Designing a minibinder for bacterial phosphopantetheine adenylyltransferase

Target sequence: MKRIIYPGTFDPLHYGHIDITKRAAKLFDEVHICISDNLHKNPLFSHEERMDMIEECVHDISNVYVHSNPENLVIRFAKEQDAVAIIRGLRHVSDFELEFQMAMVNHGINPDISTILMVSNEKFLHLNSTIIRELAKYNTDLSKFVPKSIENKLIDKMKEKHG

Starting binder sequence: MAEDREWEVETKSENGSVRLRIRLIDGKLYIEMEIDTADDLATARKSPIDDGHEVSAEDNVITIRKKDGSVVMIIIVDPANARRR

Co-folded model of the target and the binder:
Amino acid sequence: MKRIIYPGTFDPLHYGHIDITKRAAKLFDEVHICISDNLHKNPLFSHEERMDMIEECVHDISNVYVHSNPENLVIRFAKEQDAVAIIRGLRHVSDFELEFQMAMVNHGINPDISTILMVSNEKFLHLNSTIIRELAKYNTDLSKFVPKSIENKLIDKMKEKHG
Amino acid sequence: MAEDREWEVETKSENGSVRLRIRLIDGKLYIEMEIDTADDLATARKSPIDDGHEVSAEDNVITIRKKDGSVVMIIIVDPANARRR
């Protein structure tokens, strides 16, 4: 059984995340998407909201599972799931330095679990949840960034927060 | 080991390409990422990483290991368009 963990904030999920999920689902027996917050961040969507949004986008992929992991280290969650690896997308060289540092930390905690970086498809390299959240404030057409269901949730959330 | 070395993989699509290159220069590993899209943007970036790691590249995969052979990181480029240098 080759299980992998795909951790992230997914605030919100975008086409780049979906692409990585689909590619990983073809390579591994199970893909476990794991919602984890960074320390000292104020997410736009709650864990429950993000769970619902991800489930809606990936429910038709039979070997993808979605988890909320608000209190645990990703490497410990990966061990609990008996995963062989943690997978992340790679878009830019500046992302590589941070991902490599995290891979070294995770390896130090559990050397049996590797980090896999999957280079993003070039058509999704510009996708970034932070930028998407910022663009949503300006009523921008986001149809090329996120599925329609997520675009609608962004619009609704921005009406709640900014009137 | 003072031997300079280079490893490269590339992914391509209808909209452009991403090229990932790792170099060993004076015992230090550097990573470069070049992006070429349908808008003809090209970005070359160089980011040094620690020495003391072993790197190998095969087909669409770059593997970074500790000296004891344990795998720290595997980098996967789209297998349909991968090239090795």
């Amino acid at each position: 059984m080759k299980r992998i963990i795909y951790p992230g904030t997914f605030d919100p999920l975008h086409y780049g995340h979906i692409d990585i999920t689909k590619r990983a689902a073809k390579l591994f027996d199970e893909v476990h998407i794991c919602i984890s917050d960074n320390l000292h961040k104020n997410p736009l969507f709650s864990h429950e909201e993000r769970m619902d949004m991800i489930e809606e986008c990936v429910h038709d992929i039979s070997n993808v599972y979605v988890h909320s992991n608000p209190e645990n280290l990703v490497i410990r969650f990966a061990k609990e799931q008996d995963a062989v690896a943690i997978i992340r997308g790679l878009r830019h060289v500046s992302d590589f330095e941070l991902e490599f540092q995290m891979a070294m930390v995770n390896h130090g905690i559990n050397p049996d679990i590797s980090t896999i970086l999957m280079v993003s498809n070039e058509k999704f390299l510009h996708l970034n949840s932070t930028i998407i959240r910022e663009l949503a404030k300006y009523n921008t057409d986001l149809s090329k960034f996120v599925p329609k269901s997520i675009e609608n949730k962004l619009i609704d959330k921005m009406k709640e927060k900014h009137g | 080991m003072a031997e300079d070395r280079e490893w490269e993989v590339e992914t391509k699509s209808e909209n452009g390409s991403v090229r990932l290159r790792i170099r060993l220069i004076d015992g230090k590993l550097y990573i470069e990422m070049e992006i070429d899209t349908a808008d003809d943007l090209a970005t070359a970036r160089k980011s040094p990483i620690d020495d003391g790691h072993e790197v190998s590249a095969e087909d669409n995969v770059i593997t970074i290991r500790k000296k004891d052979g344990s795998v720290v990181m595997i980098i996967i480029v789209d297998p349909a368009n991968a090239r090795r240098r």

All structures and effects described here are computed predictions, and no binding has been measured.

Step 1. After the binder loop mutation p.Val77Ile, does the binder attach to the target better than before?

Result: Yes, it is predicted to attach better, and this variant becomes the parent sequence. Both side chains rest on target Val119, and isoleucine's extra carbon may improve that hydrophobic fit. Elsewhere, binder Pro48 gains contact with target Phe96, and binder Asn81 packs against and hydrogen-bonds to target Asn121.

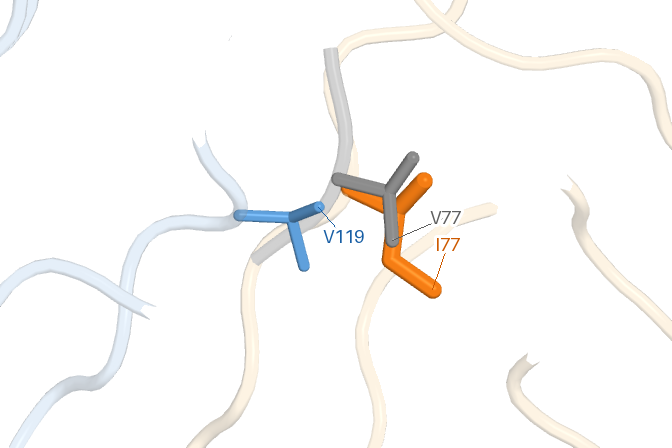
p.Val77Ile beside target Val119, with the old side chain gray, the new one orange and the target blue. The close-ups each come from a single predicted structure, whose polar contacts are dashed; the text goes by what most predictions agree on, which may be fewer bonds.

Step 2. Is p.Glu10His, in the binder's first strand, at least as good as the parent sequence?

Result: Yes, it is predicted to match the parent sequence, which stays. Glutamate and histidine both only graze target Glu122, so removing the negative charge here appears to matter little.

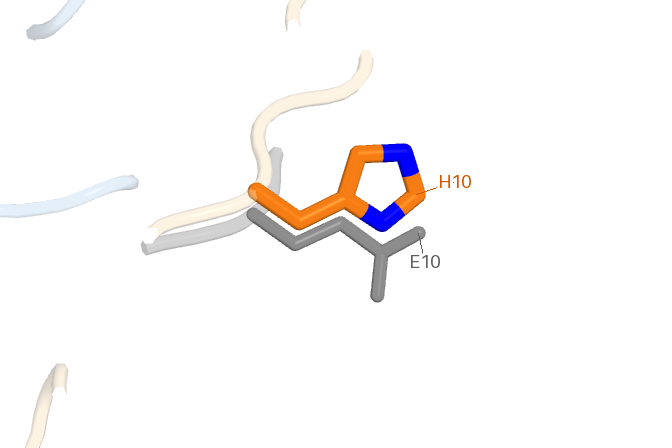
p.Glu10His, with no target residue near enough to draw.

Step 3. Where does p.Val72Thr, in the binder's seventh strand, stand relative to the parent sequence?

Result: Level with it in predicted binding, so it is not kept. Valine sits against target Ala103, Met104 and His107. Threonine, similar in shape but more polar, loses His107 while keeping the others and the backbone hydrogen bond to target Thr115. Shape may count for more here than a wholly nonpolar surface.

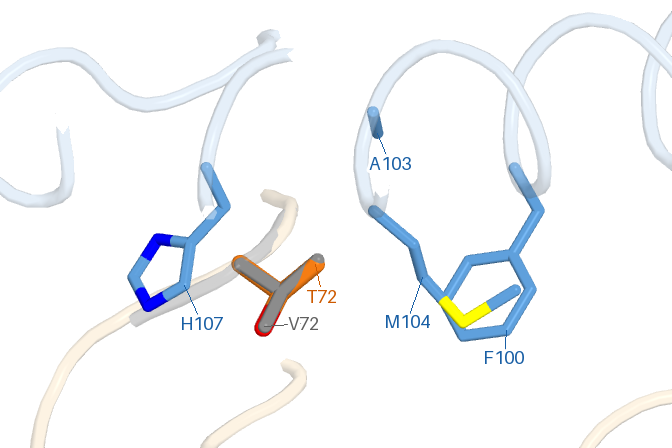
p.Val72Thr with target Phe100, Ala103, Met104 and His107.

Step 4. With p.Lys66Phe in the sixth strand and p.Val72Ile and p.Ile75Leu in the seventh, is the binder stronger or weaker?

Result: Far weaker in the prediction, and the set is discarded. In the parent sequence, Lys66 meets target His107, Val72 meets target Ala103, Met104 and His107, and Ile75 meets target Phe96 and Leu117. The variant cannot be placed reliably on the target, so its contacts are unknown and no single mutation can be blamed.

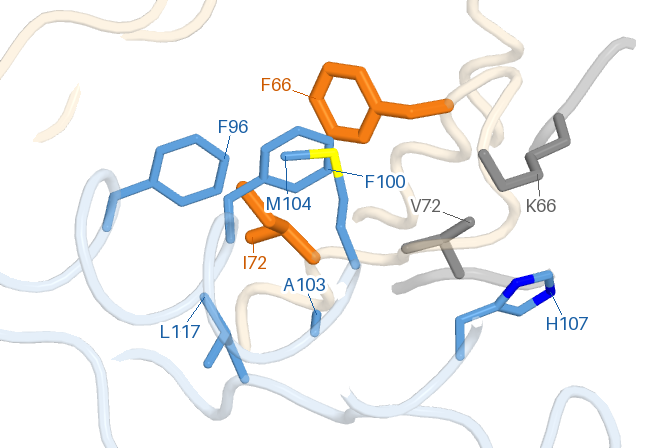
p.Val72Ile and p.Lys66Phe laid onto the parent pose, near target Phe100, Ala103, Met104 and His107.

Step 5. If built, would a variant with p.Leu20Trp in the second strand, p.Glu32Leu in the third and p.Val71His in a loop beat the parent sequence?

Result: Probably not; it is predicted to fall far short and is dropped. Trp20 keeps leucine's contacts with target Leu90 and Arg91 and also reaches His92 and Val119. Position 32 loses its faint touch on target Val93, and position 71 stays marginal. Meanwhile, binder Val9 and Thr11 lose their hold on target Glu122, and binder Leu29 leaves target Phe96. The bulky indole may displace its neighbors, though the mutations are not separated here.

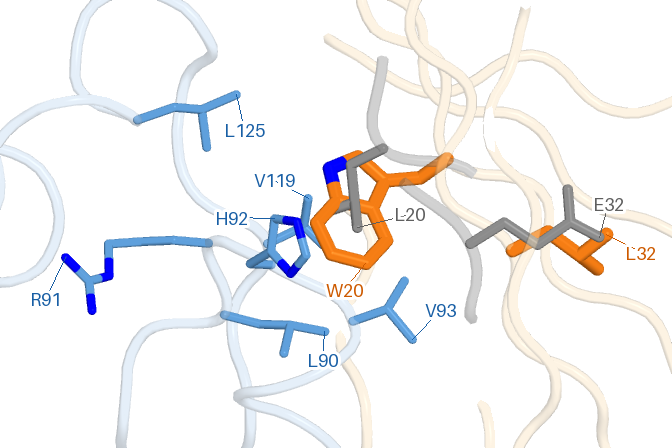
p.Leu20Trp and p.Glu32Leu with target Leu90, Arg91, His92, Val93 and Val119.

Step 6. Does p.Ile22Trp, in the second strand, make the binder attach better?

Result: No, it is predicted to attach less well and is not kept. Isoleucine only brushes target Leu90 and Val119, whereas tryptophan presses on Val119. However, binder Leu29 loses target Phe96, binder Lys46 loses target Val93, and the salt bridge from binder Asp78 to target Arg23 disappears. The large ring seems to buy local contact at the expense of the wider fit.

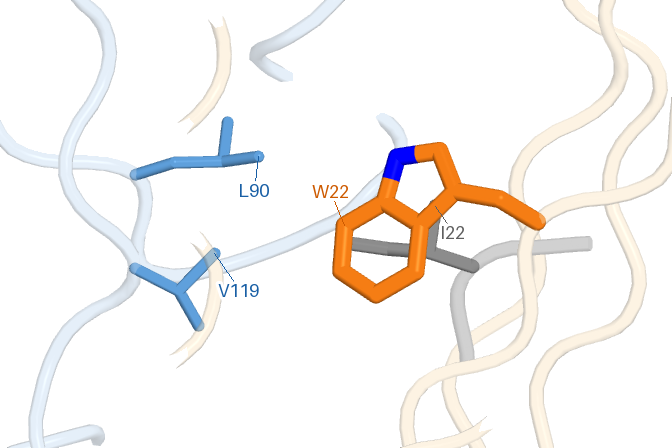
p.Ile22Trp with target Leu90 and Val119.

Step 7. Does p.Glu10Leu, in the first strand, at least equal the parent sequence?

Result: Yes, it is expected to match it, and the parent sequence stays. Leucine skims target Glu122 just as glutamate does. Acidic, aromatic and aliphatic side chains fare alike here, which suggests that position 10 contributes little.

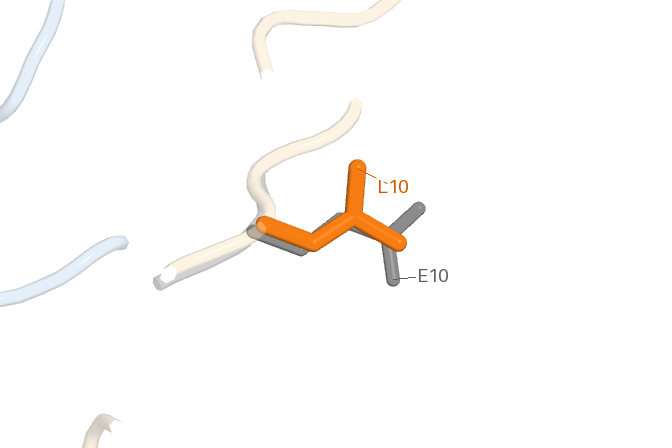
p.Glu10Leu, with no target residue within drawing distance.

Step 8. How does p.Val18Ala, in the second strand, compare with the parent sequence?

Result: It is level in modelled binding and is not adopted. Valine has only a glancing contact with target Leu125, as does alanine, so trimming the side chain probably gives up little.

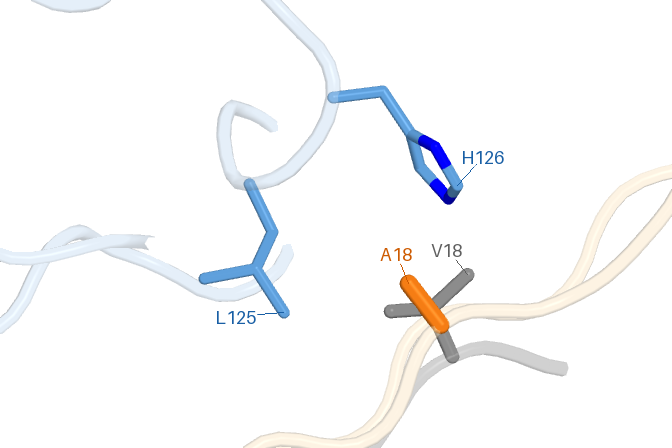
p.Val18Ala with target Leu125 and His126.

Step 9. Does p.Glu32Leu alone, in the third strand, give a stronger or weaker binder?

Result: Weaker, as predicted by the model, so it is dropped. Either side chain scarcely reaches target Val93, and the local contacts do not explain the decline. Farther away, binder Leu29 loses target Phe96 and binder Asn81 loses target Asn121. This mutation may therefore account for part of the loss in step 5.

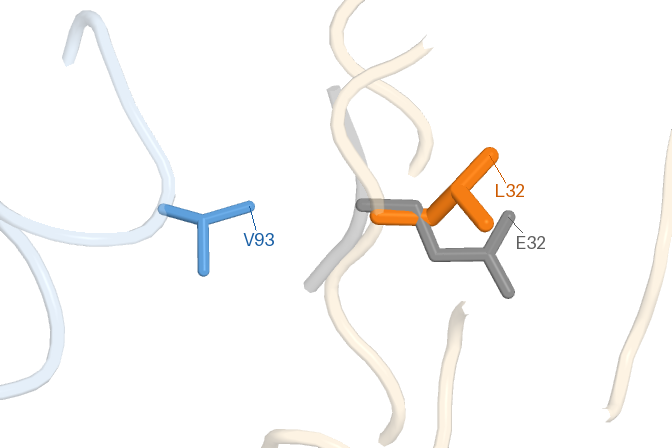
p.Glu32Leu with target Val93.

Step 10. Would p.Thr11Ile, in the first strand, outdo the parent sequence if built?

Result: Probably not; it is predicted to fall short and is set aside. Threonine lies against target Leu125 and hydrogen-bonds to the backbone of target Glu122. Isoleucine keeps the packing but has no hydroxyl to make that bond, a likely reason for the drop. Binder Leu29 again loses target Phe96.

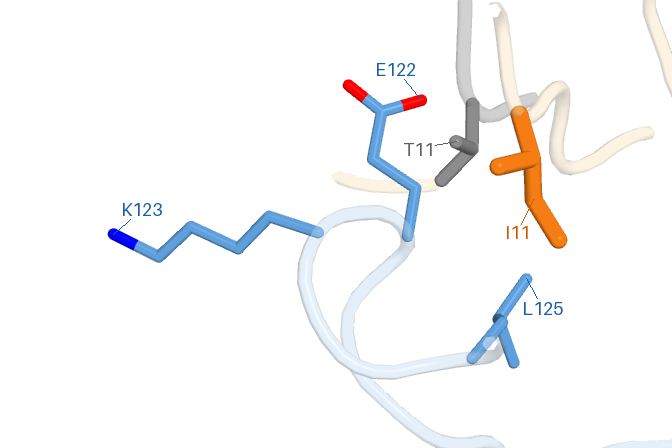
p.Thr11Ile with target Glu122, Lys123 and Leu125.

Step 11. Does the binder attach better with p.Leu20Phe in the second strand and p.Met73Thr and p.Ile75Leu in the seventh?

Result: No, it is predicted to attach far less well, and the set is discarded. Met73 nestles among target Phe96, Glu99, Phe100 and Leu117, whereas the short threonine merely grazes Ser114 and Thr115. The pose shifts, and Leu75 takes over the backbone bonds to target Thr115 and Leu117, as if the strand has slid along its partner. Phe20 keeps target Leu90 and trades Arg91 for His92 and Val119. Losing the methionine anchor is a plausible cause, but it is not tested alone.

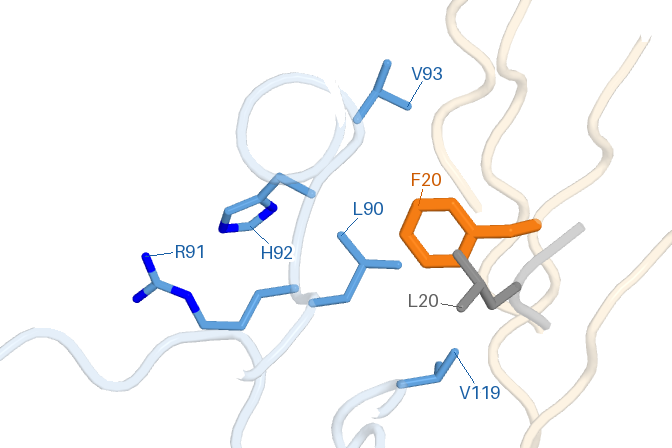
p.Leu20Phe with target Leu90, Arg91, His92, Val93 and Val119, the old binder laid onto the new pose.

Step 12. Is p.Met33Ser, in the third strand, at least as good as the parent sequence?

Result: Yes, it is predicted to surpass it and becomes the new parent sequence. Methionine simply leans on target His92. Serine touches both His92 and Val93, hydrogen-bonding to His92 and to the Val93 backbone. Binder Val18 also settles against target Leu125, and binder Leu20 against target His92. A small polar residue appears to suit this spot, perhaps by letting the sheet approach more closely.

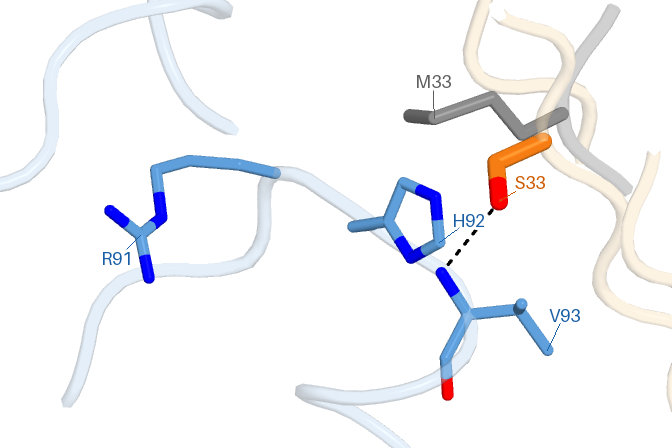
p.Met33Ser with target Arg91, His92 and Val93.

Step 13. Where does p.Lys46Phe, in the fourth strand, stand against the parent sequence?

Result: Level in predicted binding, so it is not kept. Lysine lightly touches target Val93 and Glu97, while phenylalanine packs against Phe96 and Glu97. The added contact may be offset by losing a positive charge near the glutamate.

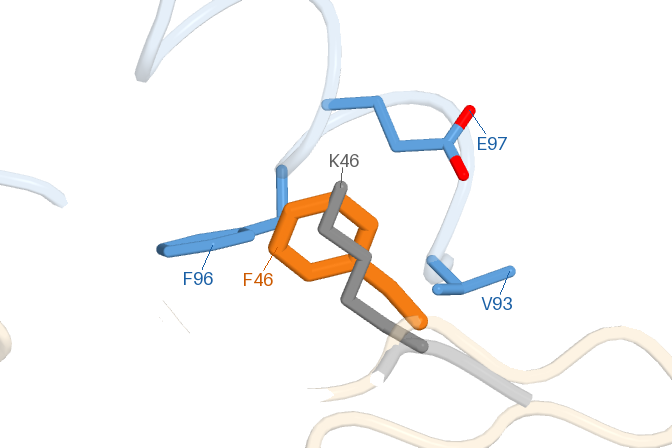
p.Lys46Phe with target Val93, Phe96 and Glu97.

Step 14. Is the binder stronger or weaker with p.Val18Gln in the second strand and the loop mutations p.Asp40Gln and p.Asp78Glu?

Result: Stronger in the prediction, and all three enter the parent sequence. Gln18 retains valine's packing on target Leu125 and adds a hydrogen bond to its backbone. Asp78 is at the edge of reach of target Arg23 in this background, whereas the longer Glu78 lies against it and forms a salt bridge. Position 40 has no consistent target contact either way, and binder Ser33 loses its bond to target His92. The new polar links plausibly explain the gain, but neither is tested separately.

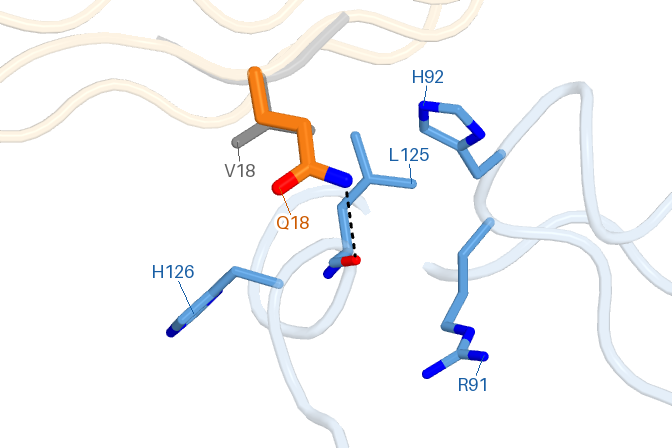
p.Val18Gln with target Arg91, His92, Leu125 and His126.

Step 15. If built, would p.Met73Phe, in the seventh strand, beat the parent sequence?

Result: Probably not; it is expected to fall short and is dropped. Phenylalanine keeps methionine's contacts with target Phe96, Glu99, Phe100, Thr115 and Leu117 and adds Ala103. Yet binder His53, Ile64 and Val72 lose target Phe100, Phe96 and Met104, respectively. The rigid ring may prop the surfaces apart where flexible methionine molds itself to them.

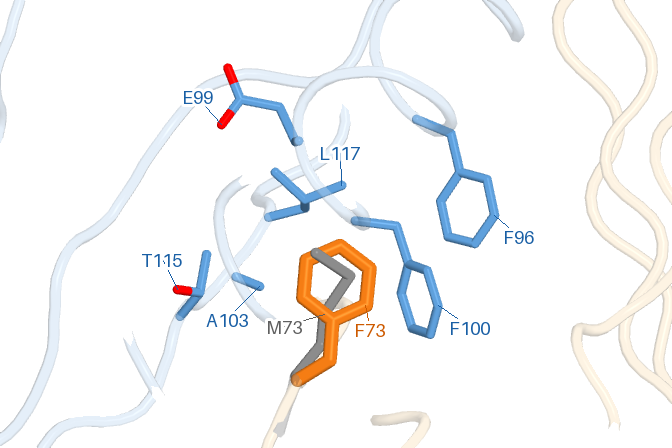
p.Met73Phe with target Phe96, Glu99, Phe100, Ala103, Thr115 and Leu117.

Step 16. Does the loop mutation p.Asn15Tyr improve the binder's attachment?

Result: No, predicted binding is about as before, and the parent sequence stays. Neither residue makes lasting contact with the target, so the aromatic ring apparently has nothing to engage.

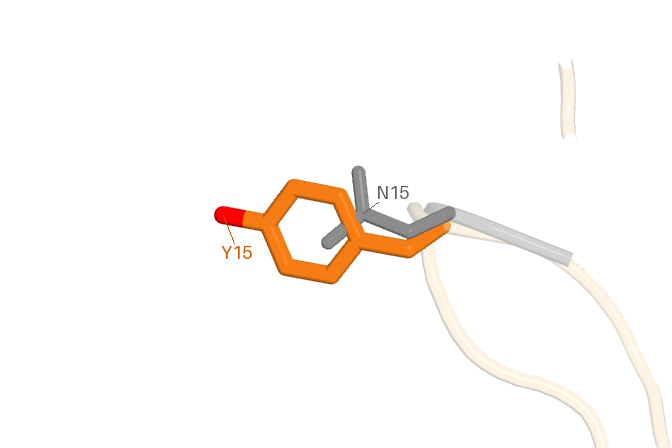
p.Asn15Tyr, with no target residue close enough to show.

Step 17. Does p.Val72Ile alone, in the seventh strand, at least equal the parent sequence?

Result: Yes, it is predicted to match it, and it is not adopted. Isoleucine covers target Ala103, Met104 and His107 as valine does, though the backbone bond to target Thr115 drops out. This tolerance suggests that p.Val72Ile alone does not explain step 4, although the background has since changed.

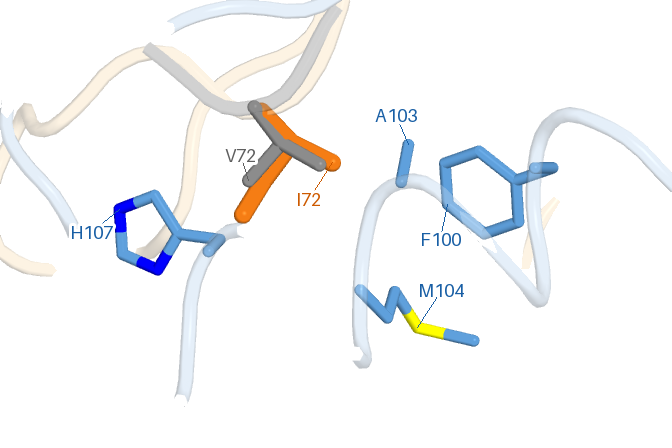
p.Val72Ile with target Phe100, Ala103, Met104 and His107.

The best design carries p.Val18Gln, p.Met33Ser, p.Asp40Gln, p.Val77Ile and p.Asp78Glu. It has a confidently modelled interface and is predicted to bind far better than the starting binder.

Final binder sequence: MAEDREWEVETKSENGSQRLRIRLIDGKLYIESEIDTADQLATARKSPIDDGHEVSAEDNVITIRKKDGSVVMIIIIEPANARRR

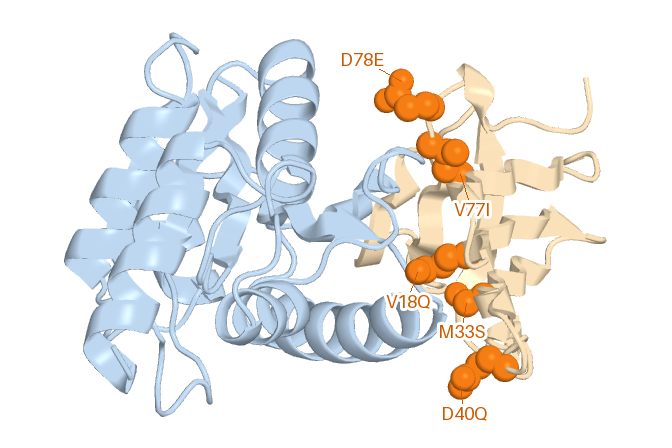
The final complex, with the target pale blue, the binder pale orange and the changed side chains as orange spheres.

The predictions favor a binder whose seventh strand pairs, through the backbone at positions 72, 74 and 76, with target Thr115, Leu117 and Val119. Flexible Met73 fits among target Phe96, Phe100 and Leu117, with binder Leu29, Ile31, His53, Ile64 and Ile75 covering the neighboring hydrophobic surface. Position 72 accepts valine, threonine or isoleucine, and position 77 prefers isoleucine to valine against target Val119.

Around this core, the predictions favor polar groups that reach a partner: threonine at 11 for the target Glu122 backbone and serine at 33 for the target Val93 backbone. Glutamine at 18 for target Leu125 and glutamate at 78 for target Arg23 are supported only as part of a set.

They disfavor tryptophan at 22, phenylalanine at 73, isoleucine at 11 and leucine at 32. Aromatics at 20 or 66, threonine at 73 and leucine at 75 deserve caution, having appeared only in combinations with much weaker predicted binding. The substitutions tried at 10, 15 and 46 make little difference. Added bulk tends to be disfavored when it costs existing contacts, especially those with target Phe96.